Client: The target is an SRPBCC domain-containing protein from Actinomycetospora.

Target sequence: MGETSTAAVETTNYENEVRFAASPEAVYDALSTTTGVSGWWMPASGSGAEGGELRLSFPPGPGVMRVEVAEPSSRVVWSVLTCDFMPDWVGTRIHFALRAAEDEGTVLDFRHEGLTRRLDCFDQCRQGWDFYLASLHDHVDSGVGRPGNRHER

Starting minibinder: MSDERVKELYRELFREGIINLMGAPQLSEEEFERRFEKAASKIDGLSEKEREELLEQLVEELYRN

This is the structural model for those sequences.
């Protein structure tokens, strides 16, 4: 049994594991197309293809991700170029790693590199990612996710 | 003043982004102000043209479905 030091806890990136009944290709499509991303996270435009810029309708302004890696059915990596509602995200990387499960489904290993407890926003961002990764699951496996929207105040 | 209006709209949408979309309803007023000030500092460096463009984007974002 290993004990995690205080320093290691402070520098451990947010990680999560999501299991899908759907194939790796189906999960990949939800991450690599603007239609896909719009189904679970936020309205998206631009490009989800490798080398493209994925733009998300985050208030107060668009979030912009550079798609650093988009390997079919295997990996997607975004680097955060702009994120006005959470500026501490700029320069971080969001990793989606997909592998086939024994039952013909998929396991997603999610990691937000740079999102650590050293950031004041960690708890809020963890809650947000917990919610949206569940939304991704529901979008892929049921066709109905819970992307963000802008309700009147 | 267009500068004040830009910041007012930005603040409203920033709050929406923090509270409604990222699940941070428990942010203290002090923590909210600290995060807003950090985010809003980029507005101070914008030209008049850039501020007008930002205002147009904020208005569109506020009324987008």
């Amino acid at each position: 049994m290993g004990e995690t030091s205080t320093a290691a806890v402070e520098t451990t990136n947010y990680e999560n594991e999501v299991r899908f009944a759907a194939s790796p290709e189906a999960v990949y499509d939800a991450l690599s197309t603007t239609t896909g991303v719009s189904g679970w996270w936020m309205p998206a435009s631009g490009s989800g293809a490798e080398g493209g810029e994925l733009r998300l309708s985050f208030p107060p302004g668009p979030g912009v991700m550079r798609v650093e890696v988009a390997e079919p059915s295997s990996r997607v990596v975004w680097s955060v170029l702009t994120c006005d509602f959470m500026p501490d995200w700029v320069g971080t990387r969001i990793h989606f790693a997909l592998r086939a499960a024994e039952d013909e489904g998929t396991v997603l290993d999610f990691r937000h590199e740079g999102l650590t407890r050293r950031l004041d926003c960690f708890d809020q961002c963890r809650q947000g990612w917990d919610f949206y990764l569940a939304s991704l699951h529901d979008h892929v496996d049921s066709g109905v996710g819970r992307p963000g929207n802008r309700h009147e105040r | 003043m267009s500068d004040e209006r830009v910041k007012e709209l930005y603040r409203e949408l920033f709050r929406e982004g923090i509270i409604n979309l990222m699940g941070a309803p428990q942010l203290s007023e002090e923590e909210f102000e600290r995060r807003f000030e950090k985010a809003a500092s980029k507005i101070d460096g914008l030209s008049e043209k850039e501020r007008e463009e930002l205002l147009e984007q904020l208005v569109e974002e506020l009324y987008r479905n």

Consultant: Everything said here about structures and binding comes from computational prediction, not measurement.

Client: Binder Arg35, in helix 2, has no definable contacts because the starting pose is uncertain. Does mutating Arg35 to Leu reduce affinity?

Consultant: No, predicted affinity increases, and this variant becomes the template. Leu35 packs against target Cys121 and Gln124, suggesting that this spot prefers a compact hydrophobic side chain to a long, charged one.

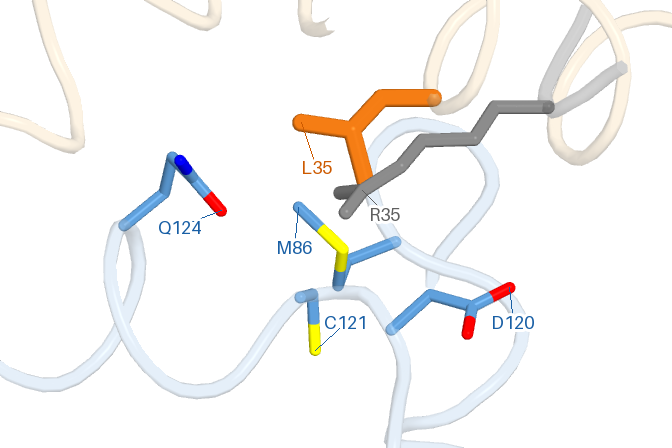
Arg35 to Leu near target Cys121 and Gln124, with the old side chain gray, the new one orange and target residues blue. In every panel, a dashed line is a polar contact in that particular model; the text follows the consensus of the predictions, so the two can differ.

Client: Binder Glu61 forms a salt bridge and a backbone hydrogen bond with target Arg150, while Asn65 grazes His151. Do Glu61 to Met and Asn65 to Tyr weaken binding?

Consultant: Yes, they reduce predicted affinity, and no reliable pose emerges. Losing the charge pair may matter, but the mutations' effects cannot be separated.

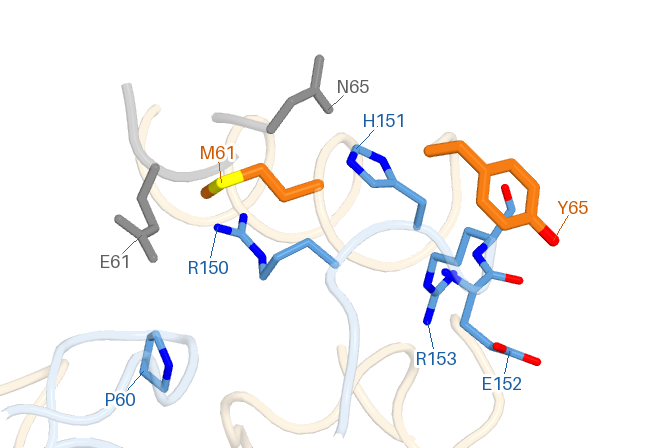
Glu61 to Met and Asn65 to Tyr, overlaid on the earlier pose near target Arg150 and His151.

Client: Would you expect Glu16 to Met, Met22 to Val and Lys38 to Arg to destabilise the complex? Glu16 contacts target Pro59 and pairs with Arg150, Met22 touches Phe85, Gln124 and Cys125, and Lys38 pairs with Asp88 and Asp120.

Consultant: Yes, it is likely destabilised. Met16 and Arg38 find no lasting partners, and Val22 only brushes target Gln127, Gly128 and Phe131. Lost salt bridges and looser packing probably both contribute.

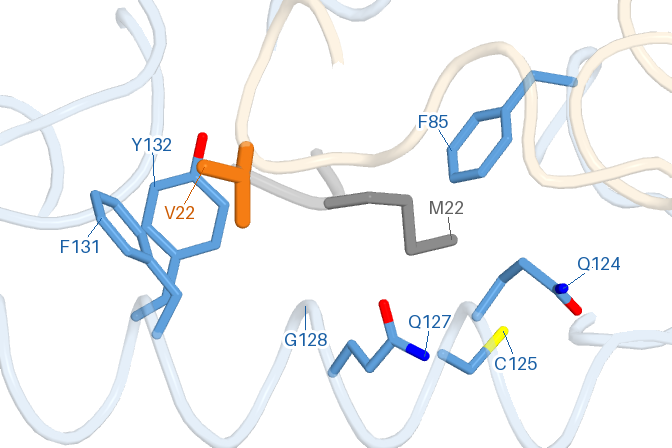
Met22 to Val among target Phe85, Gln124, Cys125 and Phe131.

Client: Binder Lys38 has those two aspartate partners, and Leu58 lightly touches target Pro60. Do Lys38 to Glu and Leu58 to Asn lower affinity?

Consultant: Yes, predicted affinity falls sharply, and the pose becomes uncertain. Glutamate would face two negative charges, a plausible cause, though making position 58 polar could also hurt.

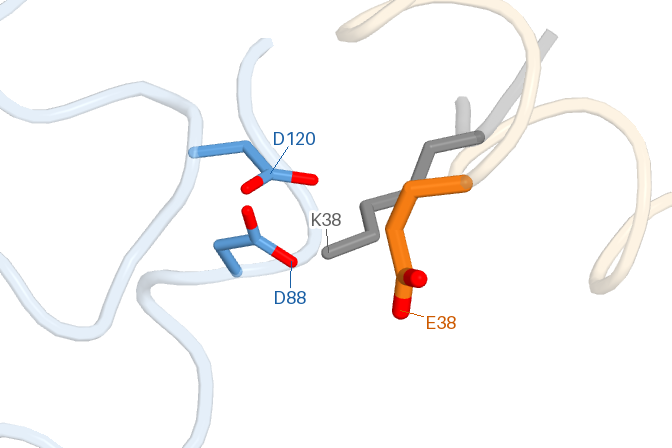
Lys38 to Glu beside target Asp88 and Asp120.

Client: In helix 1, Gly17 skims target Pro59, while Asn20 touches Gly148 and hydrogen-bonds through its backbone to Tyr132. Do Gly17 to Ser and Asn20 to Lys weaken binding?

Consultant: No, they leave predicted affinity about level, so the template stays. Ser17 bonds to the backbone of target Pro59 and meets Phe85, and Lys20 keeps the Tyr132 bond. Binder Glu16 leaves Pro59, perhaps offsetting the gains.

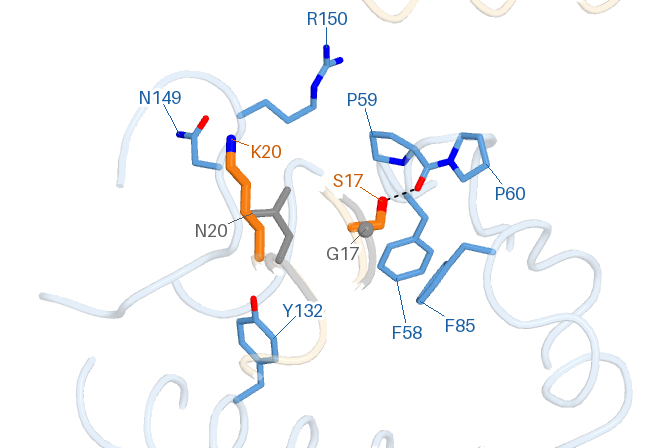
Gly17 to Ser and Asn20 to Lys near target Pro59, Phe85 and Tyr132.

Client: Would Tyr10 to Leu, Arg15 to His and Ile18 to Val destabilise the complex? Tyr10 rests on target Pro60, Arg15 has no consistent partner, and Ile18 grazes Phe85.

Consultant: Yes, it is likely much less stable, with no dependable pose. Smaller side chains at 10 and 18 may leave nonpolar target surface uncovered.

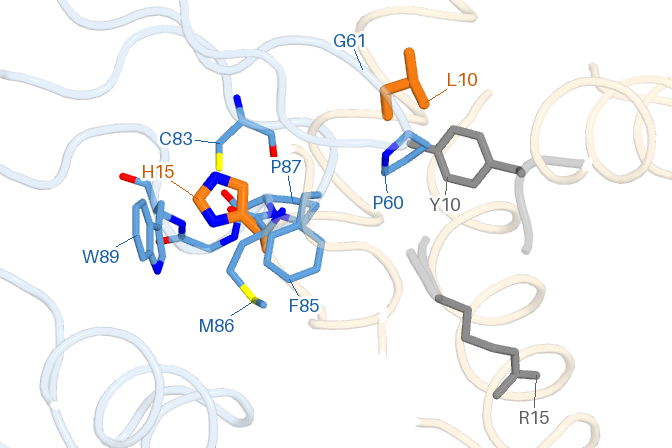
Tyr10 to Leu and Arg15 to His, overlaid on the earlier pose near target Pro60 and Phe85.

Client: Binder Leu21 packs against target Phe58 and Phe85. Does Leu21 to Gln reduce affinity?

Consultant: No, predicted affinity seems steady, and the template is unchanged. Gln21 touches target Phe58, Pro59 and Gly148 and hydrogen-bonds to Asn149 and, through its backbone, Tyr132. These gains may be balanced by binder Phe14 leaving Phe85 and Glu16 losing its Arg150 salt bridge.

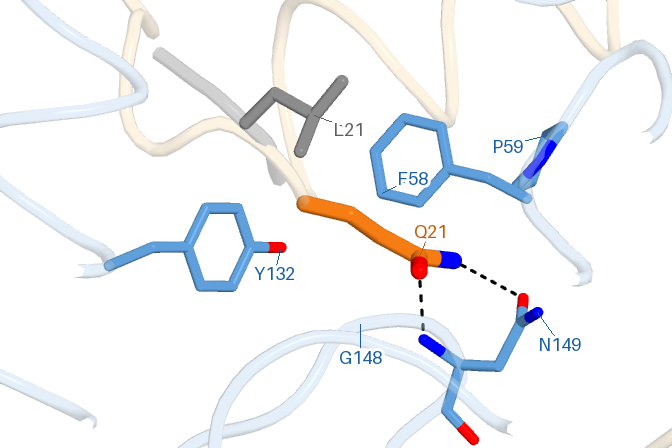
Leu21 to Gln, with the old binder overlaid on the new pose, near target Phe58, Tyr132 and Asn149.

Client: Binder Tyr10 lies against target Pro60. Does Tyr10 to Asn alone weaken binding?

Consultant: Yes, it greatly reduces predicted affinity, leaving no clear pose. Aromatic rings stack well on proline, and a small polar amide probably cannot replace that contact.

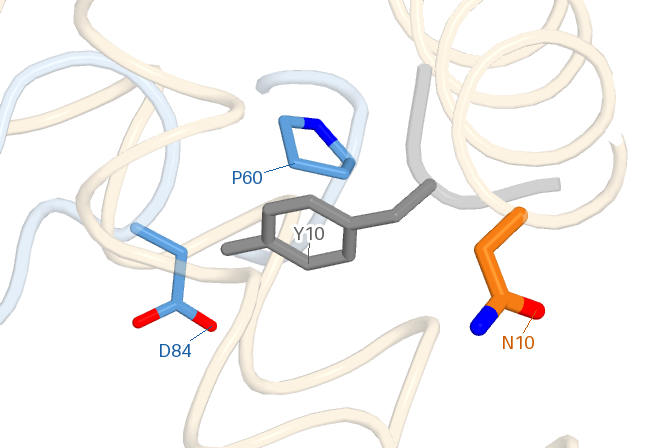
Tyr10 to Asn, overlaid on the earlier pose beside target Pro60 and Asp84.

Client: Binder Ala39 sits against target Pro87, and Asn65 brushes His151. Would you expect Ala39 to His and Asn65 to Gln to destabilise the complex?

Consultant: Yes, it is likely destabilised, and the binder docks differently. His39 has no stable contact, while Gln65 reaches target Glu152 and Arg153. Histidine may be too bulky for alanine's place.

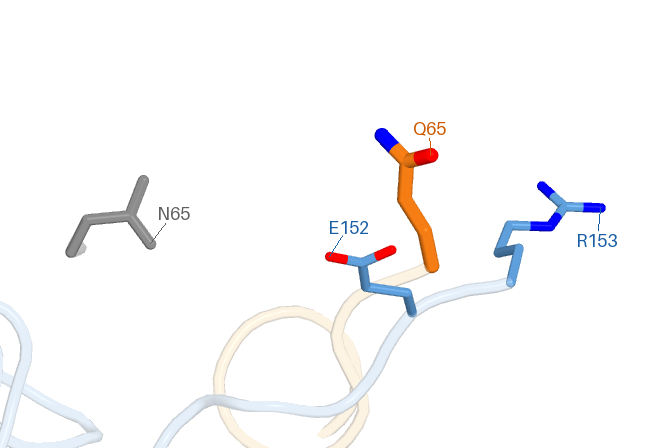
Asn65 to Gln, with the old binder overlaid on the new pose, near target Glu152 and Arg153.

Client: Binder Glu16 contacts target Pro59 and Arg150, and Leu35 contacts Cys121 and Gln124. Do Glu16 to Asp and Leu35 to Arg lower affinity?

Consultant: Yes, predicted affinity decreases, and the pose is uncertain again. That fits the earlier benefit of leucine, although the shorter aspartate may also contribute.

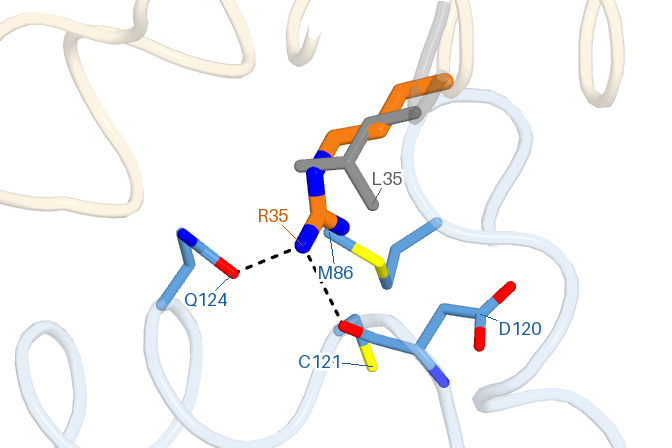
Leu35 to Arg near target Asp120, Cys121 and Gln124.

Client: Do Tyr10 to Phe, Glu31 to Asp and Arg64 to Glu weaken binding? Tyr10 covers target Pro60, Glu31 skims Gln124, and Arg64 lies near Arg150.

Consultant: No, they raise predicted affinity, giving a new template. Phe10 and Asp31 keep the old contacts, while Glu64 forms a salt bridge with target Arg150. Turning repulsion into attraction is the likeliest explanation, though it is not tested alone.

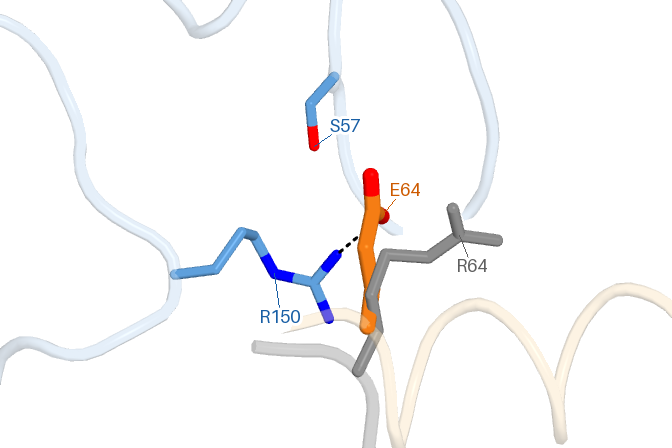
Arg64 to Glu near target Ser57 and Arg150.

Client: Binder Asn20 now contacts target Met42, Gly148 and Tyr132, and Leu21 touches Phe85. Would Asn20 to Lys with Leu21 to Gln destabilise the complex?

Consultant: No, it is likely stabilised, and both join the template. Lys20 lies along target Met42 and Phe58, keeps the Tyr132 bond and bonds to Asn149's backbone. Gln21 hydrogen-bonds to Trp41 amid Phe58, Phe85, Trp89 and Tyr132, apparently finding a polar partner in an aromatic pocket. Each appeared earlier in a variant showing no gain, so their pairing or the changed template may matter.

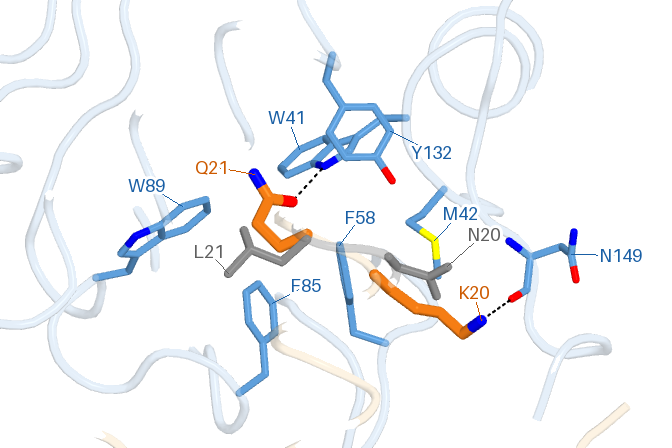
Asn20 to Lys and Leu21 to Gln among target Trp41, Met42, Phe58 and Tyr132.

Client: Binder Phe10 covers target Pro60, loop residue Leu27 grazes Gln124, and Tyr63 has no regular partner. Do Phe10 to Tyr, Leu27 to Ile and Tyr63 to Lys reduce affinity?

Consultant: Yes, predicted affinity decreases. Tyr10 still meets target Pro60, Ile27 packs on Gln124, and Lys63 stays free, which explains little. Elsewhere salt bridges come and go, and binder Gln21 loses its Trp41 bond, a possible cause.

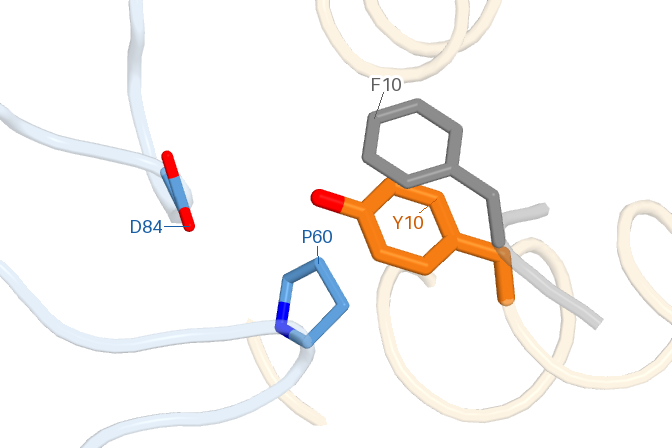
Phe10 to Tyr beside target Pro60 and Asp84.

Client: Binder Phe14 packs against target Asp84 and Phe85, and Asn65 brushes Arg150 and His151. Do Phe14 to Thr and Asn65 to Gln weaken binding?

Consultant: No, they raise predicted affinity, and both carry forward. Thr14 retains target Phe85, while Gln65 only skims Arg150. Binder Ile18 gains Phe85 and Lys42 forms a salt bridge with Asp84, perhaps because removing the ring makes room.

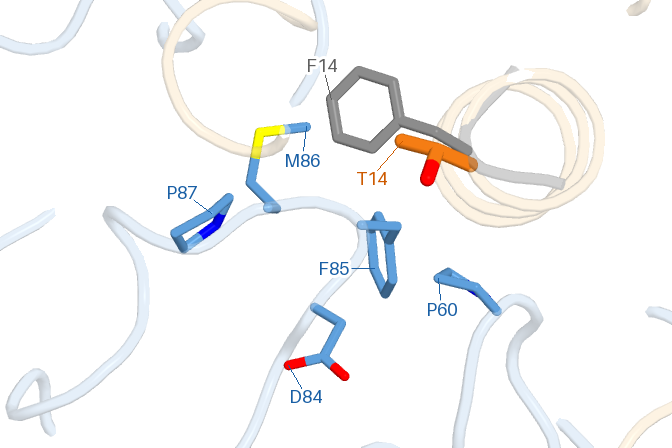
Phe14 to Thr near target Asp84 and Phe85.

Client: Would you expect Glu16 to Leu, Lys20 to Glu and Leu35 to Phe to destabilise the complex? Glu16 touches target Pro59; Lys20 contacts Met42, Phe58, Pro59, Tyr132 and Asn149; and Leu35 meets Asp120, Cys121 and Gln124.

Consultant: Yes, it is likely far less stable, without a trustworthy pose. Glutamate cannot donate lysine's side-chain hydrogen bonds, and phenylalanine may crowd position 35, but no single cause is established.

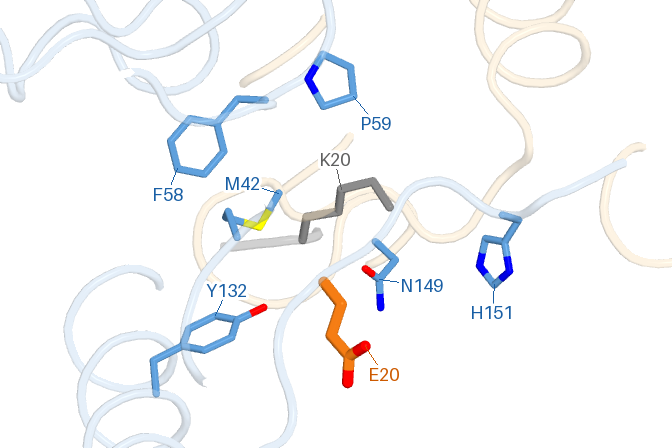
Lys20 to Glu near target Met42, Phe58, Tyr132 and Asn149.

Client: Binder Glu16 touches target Pro59, Gly17 skims Phe58, Pro59 and Phe85, and Gln21 bonds to Trp41 in the aromatic pocket. Do Glu16 to Asp, Gly17 to Phe and Gln21 to Met lower affinity?

Consultant: Yes, predicted affinity drops steeply, and no pose is convincing. A ring at 17 probably clashes where serine appeared to fit, and methionine gives up the amide that bonded to target Trp41.

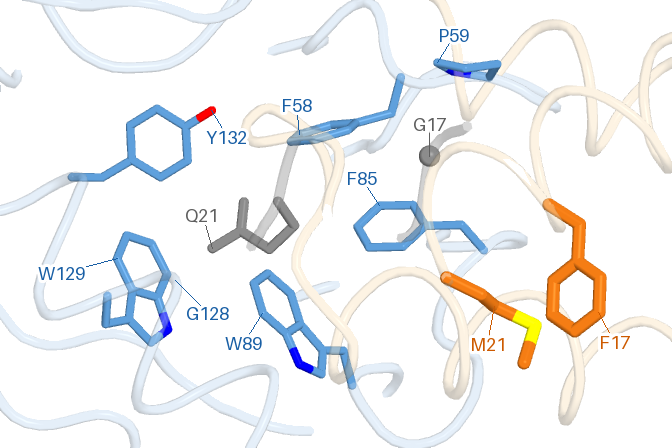
Gly17 to Phe and Gln21 to Met, overlaid on the earlier pose near target Phe58, Phe85 and Trp89.

Client: Binder Phe36 and Ala40 have no lasting target contacts, and Glu61 now rests on target Pro60. Do Phe36 to Tyr, Ala40 to Ser and Glu61 to Val weaken binding?

Consultant: No, they raise predicted affinity, and all three are kept. Tyr36 and Ser40 stay off the interface, while Val61 covers target Pro59 and Pro60. That nonpolar packing may explain the gain, though the others could act through the fold. Unlike in the Met61 variant, Glu61 has no salt bridge to lose here.

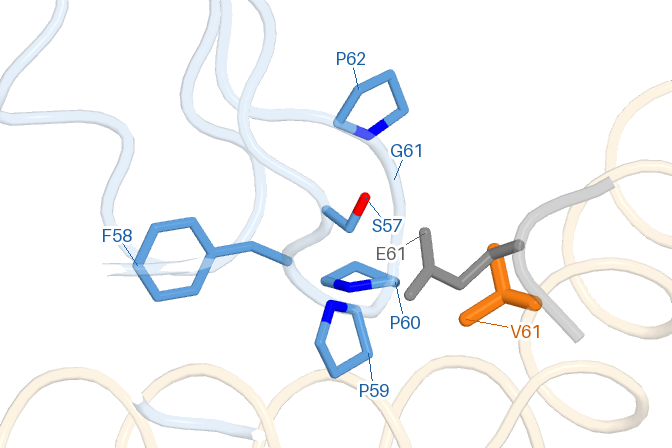
Glu61 to Val near target Pro59 and Pro60.

Client: Which design is best overall?

Consultant: This latest variant, which has a confidently modelled interface and is predicted to bind far better than the start.

Final sequence: MSDERVKELFRELTREGIIKQMGAPQLSEEDFERLYEKASSKIDGLSEKEREELLEQLVEVLYEQ

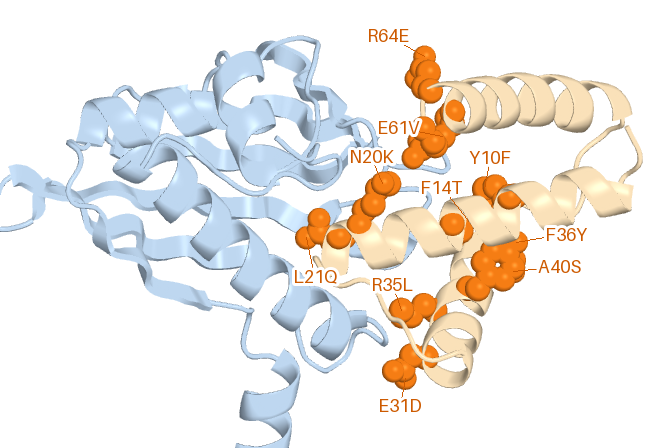
The final complex, with the target pale blue, the binder pale orange and side chains differing from the start as orange spheres.

Client: What does this target want from a binder?

Consultant: The predictions favor nonpolar cover for target Pro59 and Pro60, from an aromatic ring at binder position 10 along with Leu13, Leu58 and Val61. They favor Thr14 and Ile18 against target Phe85, a long lysine at 20 along Met42 and Phe58, and glutamine at 21 bonding to Trp41.

On helix 2, they favor leucine at 35 against target Cys121 and Gln124, a small residue at 39 against Pro87, and lysines at 38 and 42 facing Asp88, Asp120 and Asp84. At 64, near target Arg150, an acid seems preferable to arginine.

The best-supported things to avoid are a small polar residue at 10 and arginine at 35. More tentatively, since these come from combined mutations, the predictions disfavor replacing Glu16, adding bulk at 17 or 39, and placing an acid at 20 or 38.